# Side-chain swaps in a minibinder against a Zn-ribbon OB-fold protein

The target is a Zn-ribbon domain-containing OB-fold protein from Burkholderiaceae.

Target sequence: MNLVVFRCGQCDTVVFPARYFCPHCGVADWEAQVVEAGTIEETTAVRHRVGAQHGEAVHLATVRTTAGPRVIARLDKPMHAGDTLWLELDDAMRVLGHAARQSVPDPQIR

Starting binder sequence: GPEAEVFTEMRERNGRPVLRLWVMPPGGAAFVLQYEAKGEGAEERAVEELIRRVREEASQYAPATVREMLEALEELLAEVRAERAAQ

This is the structural model for those sequences.
Amino acid sequence: MNLVVFRCGQCDTVVFPARYFCPHCGVADWEAQVVEAGTIEETTAVRHRVGAQHGEAVHLATVRTTAGPRVIARLDKPMHAGDTLWLELDDAMRVLGHAARQSVPDPQIR
Amino acid sequence: GPEAEVFTEMRERNGRPVLRLWVMPPGGAAFVLQYEAKGEGAEERAVEELIRRVREEASQYAPATVREMLEALEELLAEVRAERAAQ
């Protein structure tokens, strides 16, 4: 699914997640904007909470989206600050980051 | 059903421990809570402080998310205390 950020119709401030009032001008007039890419500012590797065994590392990042706002993304593989990545939502509405753009079949080719 | 994913991270910044709690709720934006501590026992105090903060601010979150956050922090607290006791 597409990651969406929110642009104020009055002052063009962009936020994520949604806010009721614009933090810059106070107007409640939002336009949704699709964001596909961003740049990693910081990464970390964390582990799932253990039951009987240590889980595999999960890689997380703070990402500056091309539209401006920062998001937290789960990475599909280890990456580094400064890397460009592609952003989407998974079935649980979590932000995913990919090193390579996910292929989307062209309906006319199928 | 879907549960929040919660991760704890203890790292060092400028010689001081920084505890981060990364929270990925289902159907919502991920966020991070952070506490930087100093002095002796700083790691344990950071965990205790985030537990206190989550309990005080619990109404901001879904109850299941609060439960996952506290469970992760309590597990970390036990680990930190065990590590100190082994020294």

Every structure described here, and every gain, loss or lack of change in binding, is a computational estimate rather than a measurement.

## 1. Positions 7 and 72

Phe7→Lys + Ala72→Ile produces much weaker predicted binding than the starting design, which serves as the baseline. Phe7, on the binder's first strand, normally rests against target Val46, Arg47, His48 and Val58, while Ala72, on its second helix, lies against target Arg49. The mutant cannot be placed reliably. Lysine plausibly suits this partly nonpolar, partly basic patch poorly, although the bulkier Ile72 may also contribute.

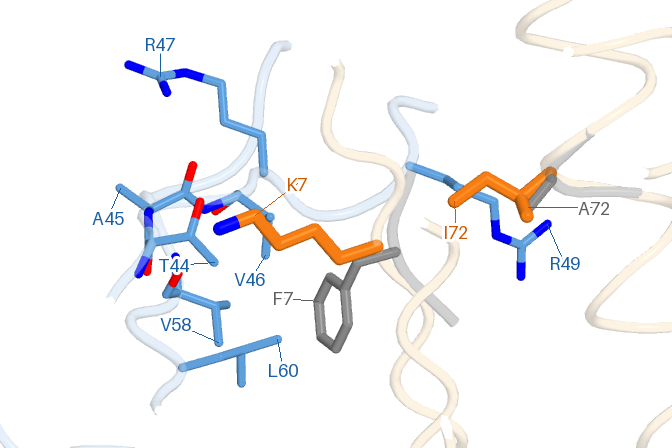
Phe7→Lys + Ala72→Ile laid onto the baseline pose near target Val46, Arg47, Arg49 and Val58, with old side chains gray, new ones orange and target residues blue. Dashes in these pictures mark polar contacts in a single prediction; the text goes by what most predictions agree on, which may be fewer bonds.

## 2. Positions 26 and 31

The predicted effect of Pro26→Ile + Phe31→Tyr is that binding gets neither stronger nor weaker. In a binder loop, Ile26 settles against target Ala92, which proline only grazed. On the third strand, Tyr31 stays as marginal to target Ile72 as phenylalanine was. Both positions appear peripheral, and the baseline stands.

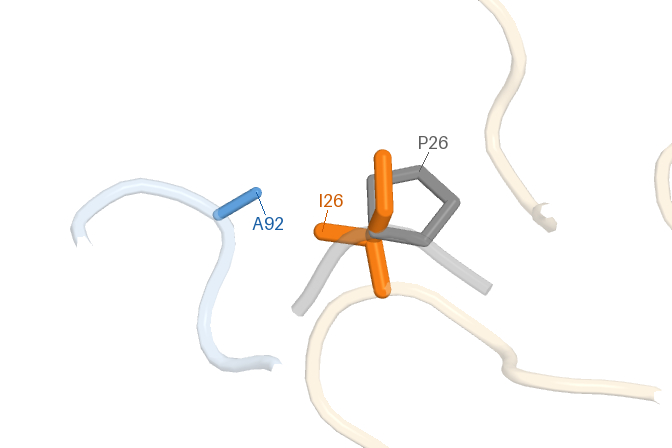
Pro26→Ile beside target Ala92.

## 3. Positions 7, 11, 20 and 31

Upon Phe7→Met + Arg11→Met + Arg20→Gln + Phe31→Tyr, the complex is predicted to form far less readily, and no dependable pose emerges. The binder gives up its ring at position 7 along with the charges of Arg11 and Arg20, both of which paired with target Glu42. Since Tyr31 was tolerated in mutant 2, these losses are the likelier causes.

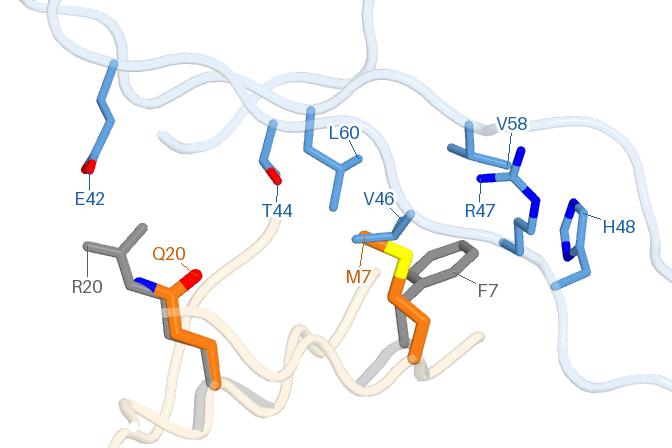
Phe7→Met and Arg20→Gln laid onto the baseline pose, with target Glu42, Val46, His48 and Val58.

## 4. Positions 5 and 7

What Glu5→Ala + Phe7→Ala produces is much weaker modelled binding. In the baseline, binder Glu5 forms salt bridges with target Arg74 and Arg94. Alanine can supply neither that charge nor the broad surface of Phe7, so the first strand presumably loses much of its hold, consistent with the mutant's uncertain placement.

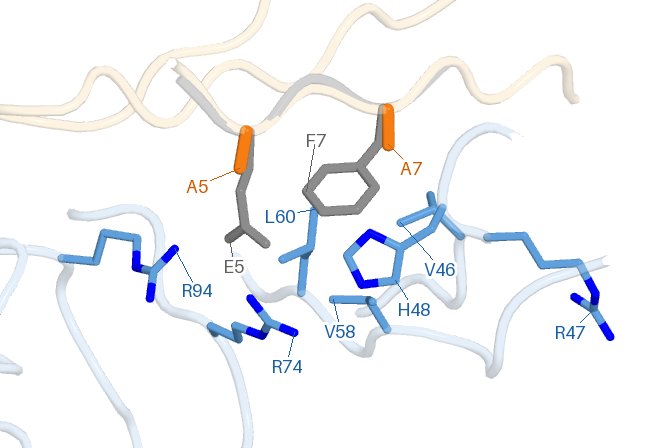
Glu5→Ala + Phe7→Ala laid onto the baseline pose, with target Val46, His48, Arg74 and Arg94.

## 5. Positions 30 and 31

The computed effect of Ala30→Met + Phe31→Met is that binding gets far weaker, with no credible docking. The binder's small loop residue Ala30 sits directly against target Ile72, where a long methionine may not fit. Removing the neighbouring ring could also unsettle the binder's third strand.

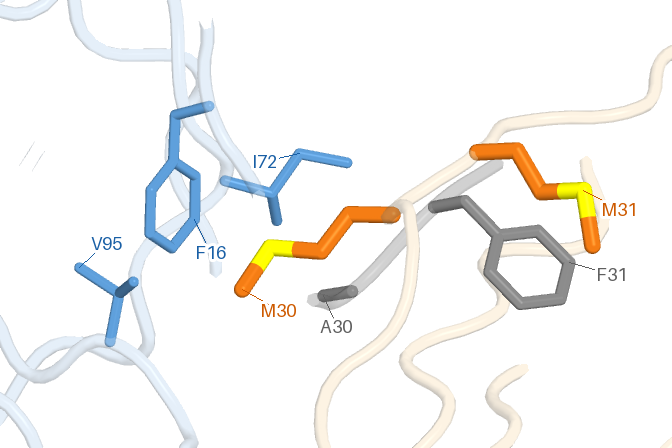
Ala30→Met + Phe31→Met near target Phe16, Ile72 and Val95.

## 6. Positions 5 and 68

With Glu5→Tyr + Glu68→Ile, the modelled complex forms far less readily and has no trustworthy geometry. Both swaps remove binder acids that face target arginines: Glu5 pairs with Arg74 and Arg94, and Glu68, on the second helix, with Arg49. Uncharged replacements cannot make these salt bridges, which may explain the decline.

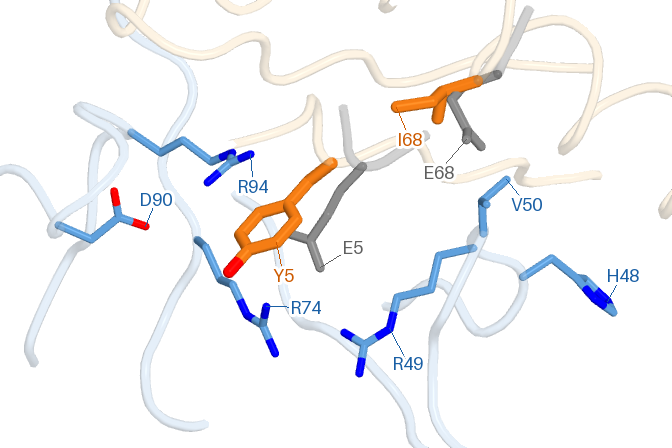
Glu5→Tyr + Glu68→Ile near target Arg49, Arg74 and Arg94.

## 7. Positions 24 and 33

Met24→Ile + Leu33→Pro yields weaker predicted binding and an unresolved pose. Met24, on the binder's second strand, leans on target Leu60, and isoleucine's branch near the backbone might fit there less well. Binder Leu33 has no lasting target contact, but proline lacks an amide hydrogen and could disrupt the third strand's pairing.

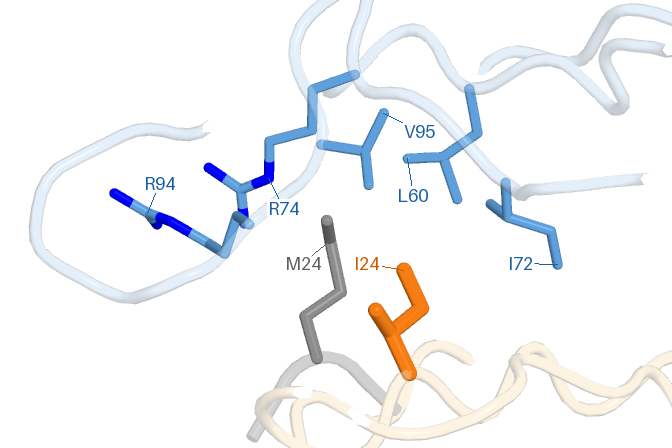
Met24→Ile near target Leu60, Ile72 and Arg74.

## 8. Positions 68 and 75

The expected effect of Glu68→Tyr + Glu75→Trp is that binding gets weaker. Both helix glutamates formed salt bridges with target Arg49. In their place, Tyr68 rests on target Val50 and Trp75 on target His48, while binder Phe7 exchanges its His48 contact for one with Arg49. The new aromatic packing apparently fails to repay the lost charge pairing and the altered setting of Phe7.

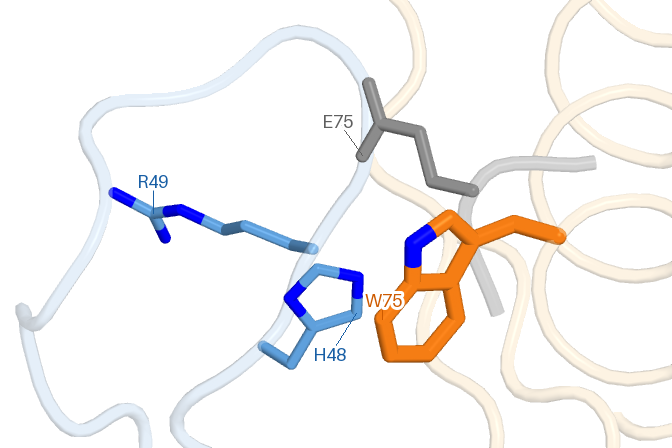
Glu75→Trp beside target His48 and Arg49.

## 9. Positions 9 and 71

Upon Glu9→Arg + Glu71→Met, the complex is expected to form far less readily, and its arrangement becomes uncertain. Glu9, on the binder's first strand, hydrogen-bonds to target Thr44 and lies against Thr44 and Val46. Arginine reverses its charge and is a poor substitute for a hydrogen-bond acceptor. Met71 also removes a helix salt bridge to target Arg49, so either swap could be responsible.

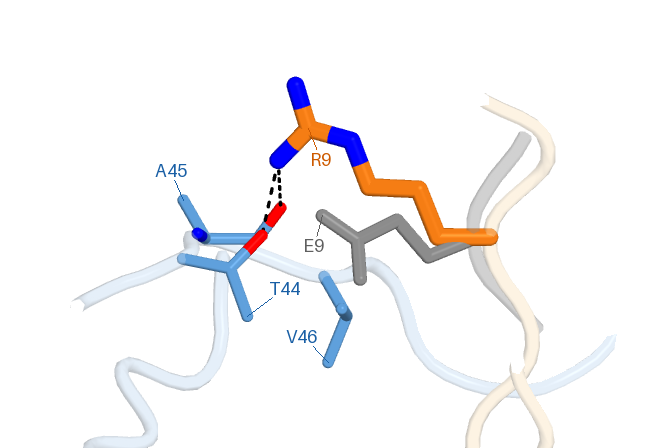
Glu9→Arg beside target Thr44, Ala45 and Val46.

## 10. Positions 7, 8, 25 and 29

What Phe7→Tyr + Thr8→Ser + Pro25→Lys + Ala29→Leu produces is weaker computed binding, without a reliable pose. Tyrosine keeps the ring at position 7 but adds a polar hydroxyl, and binder Thr8 had no persistent target contact. In the binder's loop, Lys25 puts positive charge where proline skimmed target Arg94, and Leu29 enlarges a residue already touching target Phe16 and Pro17. Repulsion or crowding is plausible, but no swap is isolated.

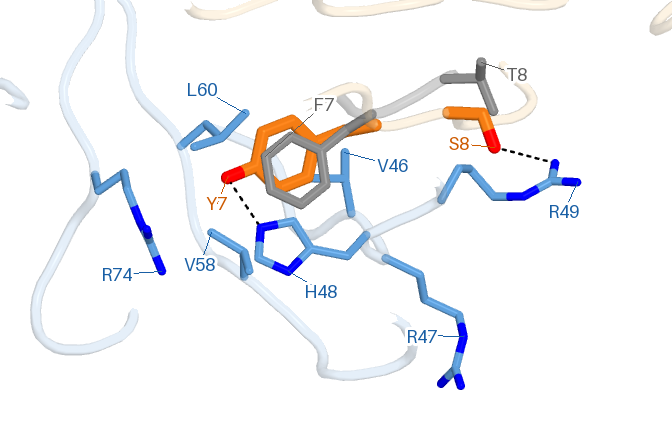
Phe7→Tyr and Thr8→Ser near target Val46, Arg47, His48 and Val58.

## 11. Positions 75 and 79

The predicted effect of Glu75→Asp + Glu79→Asp is that binding gets stronger. Both swaps shorten an acid on the binder's second helix while keeping its charge. Position 75 lets go of target Arg49, and position 79, previously without a stable contact, now forms a salt bridge to it. Moving the pairing a turn along the helix may suit the arginine better. This mutant becomes the baseline.

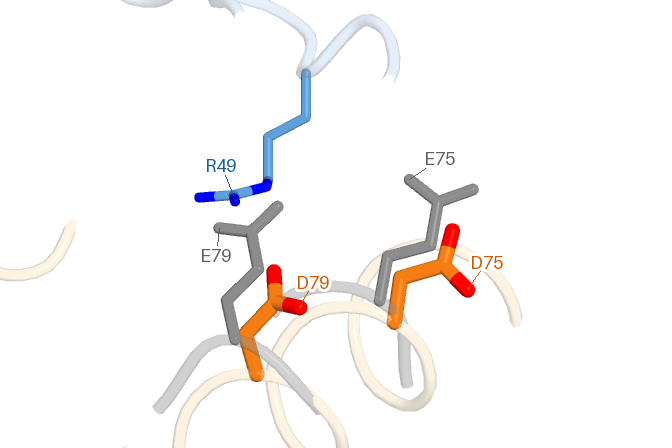
Glu75→Asp + Glu79→Asp with target Arg49.

## 12. Positions 2, 18, 24 and 68

Given Pro2→Ser + Val18→Ile + Met24→Gly + Glu68→Leu, the modelled complex forms far less readily and cannot be positioned with confidence. Of these binder residues, only Met24 consistently touches the target in the current baseline, at Leu60 and Arg74. Glycine removes that side chain and tends to destabilize strands, making it the leading suspect.

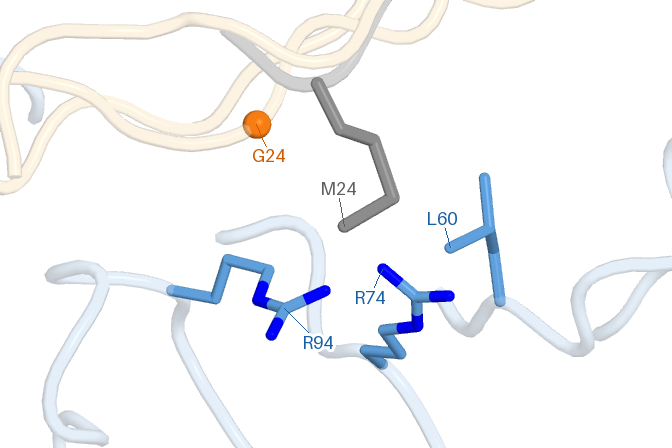
Met24→Gly near target Leu60, Arg74 and Arg94.

## 13. Positions 5 and 7

Glu5→Tyr + Phe7→Leu produces much weaker predicted binding, with no settled pose. The baseline's Phe7 now reaches target Leu60 as well as Val46, Arg47, His48 and Val58. Leucine is hydrophobic but probably cannot cover this surface as a flat ring does. Tyr5 also forfeits the salt bridges to target Arg74 and Arg94, so the two effects cannot be separated.

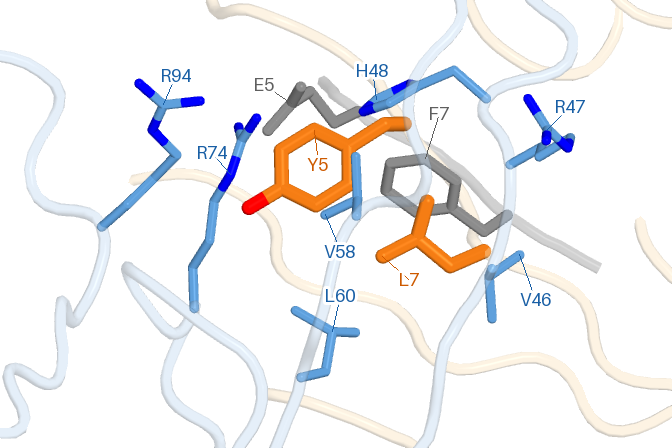
Glu5→Tyr + Phe7→Leu among target Val46, His48, Leu60, Arg74 and Arg94.

## 14. Positions 7 and 26

The modelled effect of Phe7→Glu + Pro26→Tyr is that binding gets far weaker, leaving the docking in doubt. Although target Arg47 is close, glutamate would bring a charge against the target's valines and Leu60. Binder Pro26 only brushes target Ala92 and tolerated isoleucine earlier, which points to the loss of Phe7 without clearing Tyr26.

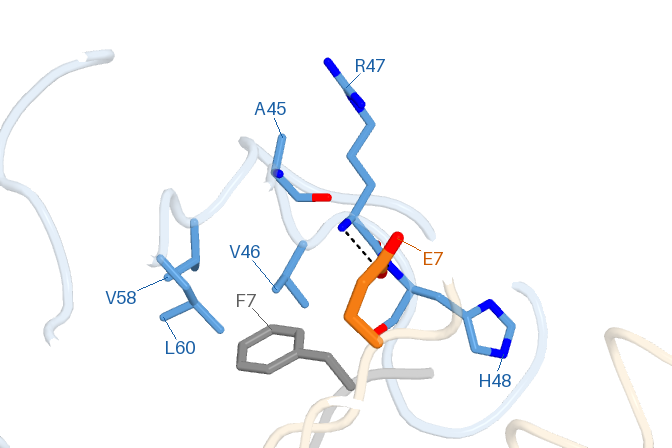
Phe7→Glu near target Val46, Arg47, His48, Val58 and Leu60.

## 15. Positions 24 and 32

Upon Met24→Leu + Val32→Arg, the complex is predicted to form more readily. Leu24 keeps the nonpolar contact with target Leu60 but not methionine's contact with Arg74. On the binder's third strand, position 32 trades packing against target Ile72 for a salt bridge to target Glu42. That charge pair is an attractive explanation, though leucine may also fit better. Both swaps enter the baseline.

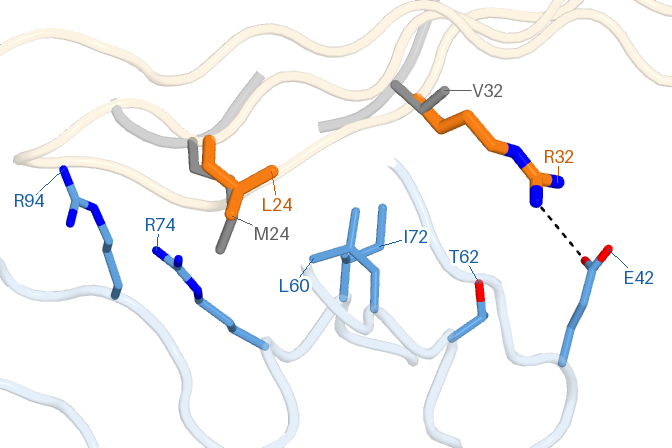
Met24→Leu + Val32→Arg with target Glu42, Leu60, Ile72 and Arg74.

## 16. Positions 27, 29, 68 and 80

What Gly27→Asn + Ala29→Pro + Glu68→Arg + Val80→Ile produces is tighter predicted binding. Pro29 retains alanine's contacts with target Phe16 and Pro17, while Asn27 only skims target Ala92, much as glycine did. Binder Gly28 gains a backbone hydrogen bond to Ala92, and binder Glu9 loses its contact with target Val46. Helix positions 68 and 80 have no lasting target contact before or after. Proline may steady the loop, but the credit cannot be assigned, and all four swaps are kept.

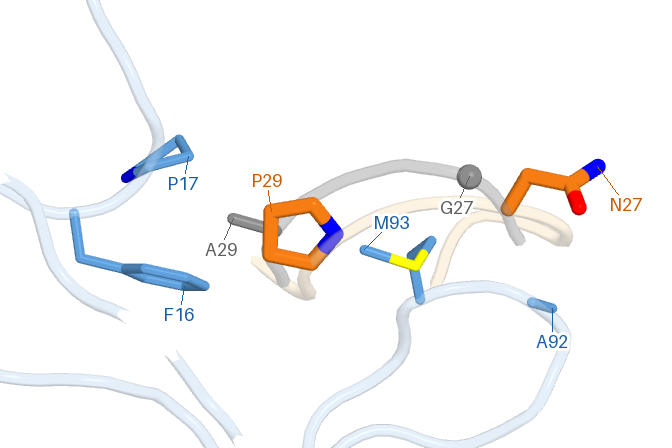
Gly27→Asn and Ala29→Pro beside target Phe16, Pro17, Ala92 and Met93.

## The resulting design and the target's preferences

Mutant 16, which includes the swaps of mutants 11 and 15, is the best design overall. Its interface is modelled with confidence, and it is predicted to bind far better than the starting design.

Final binder sequence: GPEAEVFTEMRERNGRPVLRLWVLPPNGPAFRLQYEAKGEGAEERAVEELIRRVREEASQYAPATVRRMLEALEDLLADIRAERAAQ

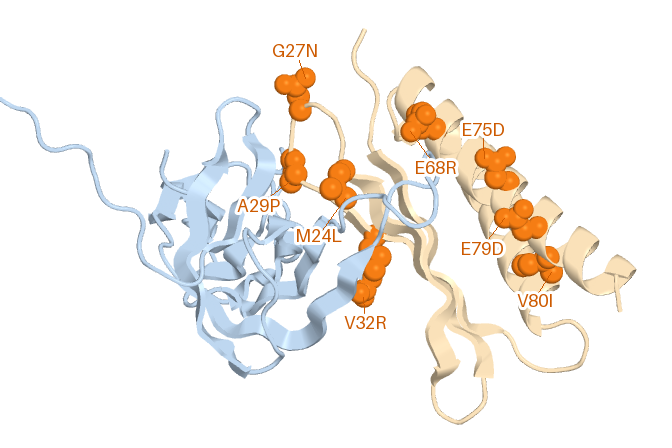
The whole final complex, with the target pale blue, the binder pale orange and side chains that differ from the start as orange spheres.

The predictions favor a nonpolar centre. Binder Phe7 covers target Val46, Arg47, His48 and Val58, and every mutant replacing it fares worse, though always alongside other swaps. Trp22, never varied, lies against target Thr44, Leu60, Thr62 and Ile72, and leucine or methionine at position 24 meets Leu60.

Around this centre, they favor complementary polar groups: Glu5 at target Arg74 and His48, Glu9 hydrogen-bonded to Thr44, Arg20 and Arg32 opposite Glu42, and a helix acid, here Asp79, at Arg49. The binder's loop appears to suit compact residues, with Pro29 on target Phe16 and Pro17, Ala30 on Ile72, and the Gly28 backbone bonded to Ala92.

The changes to avoid, judging from these combined swaps, are replacing Phe7, removing the acids at positions 5 and 9, trading the Arg49 salt bridges for hydrophobic packing, enlarging Ala30, and putting glycine at position 24 or proline at position 33.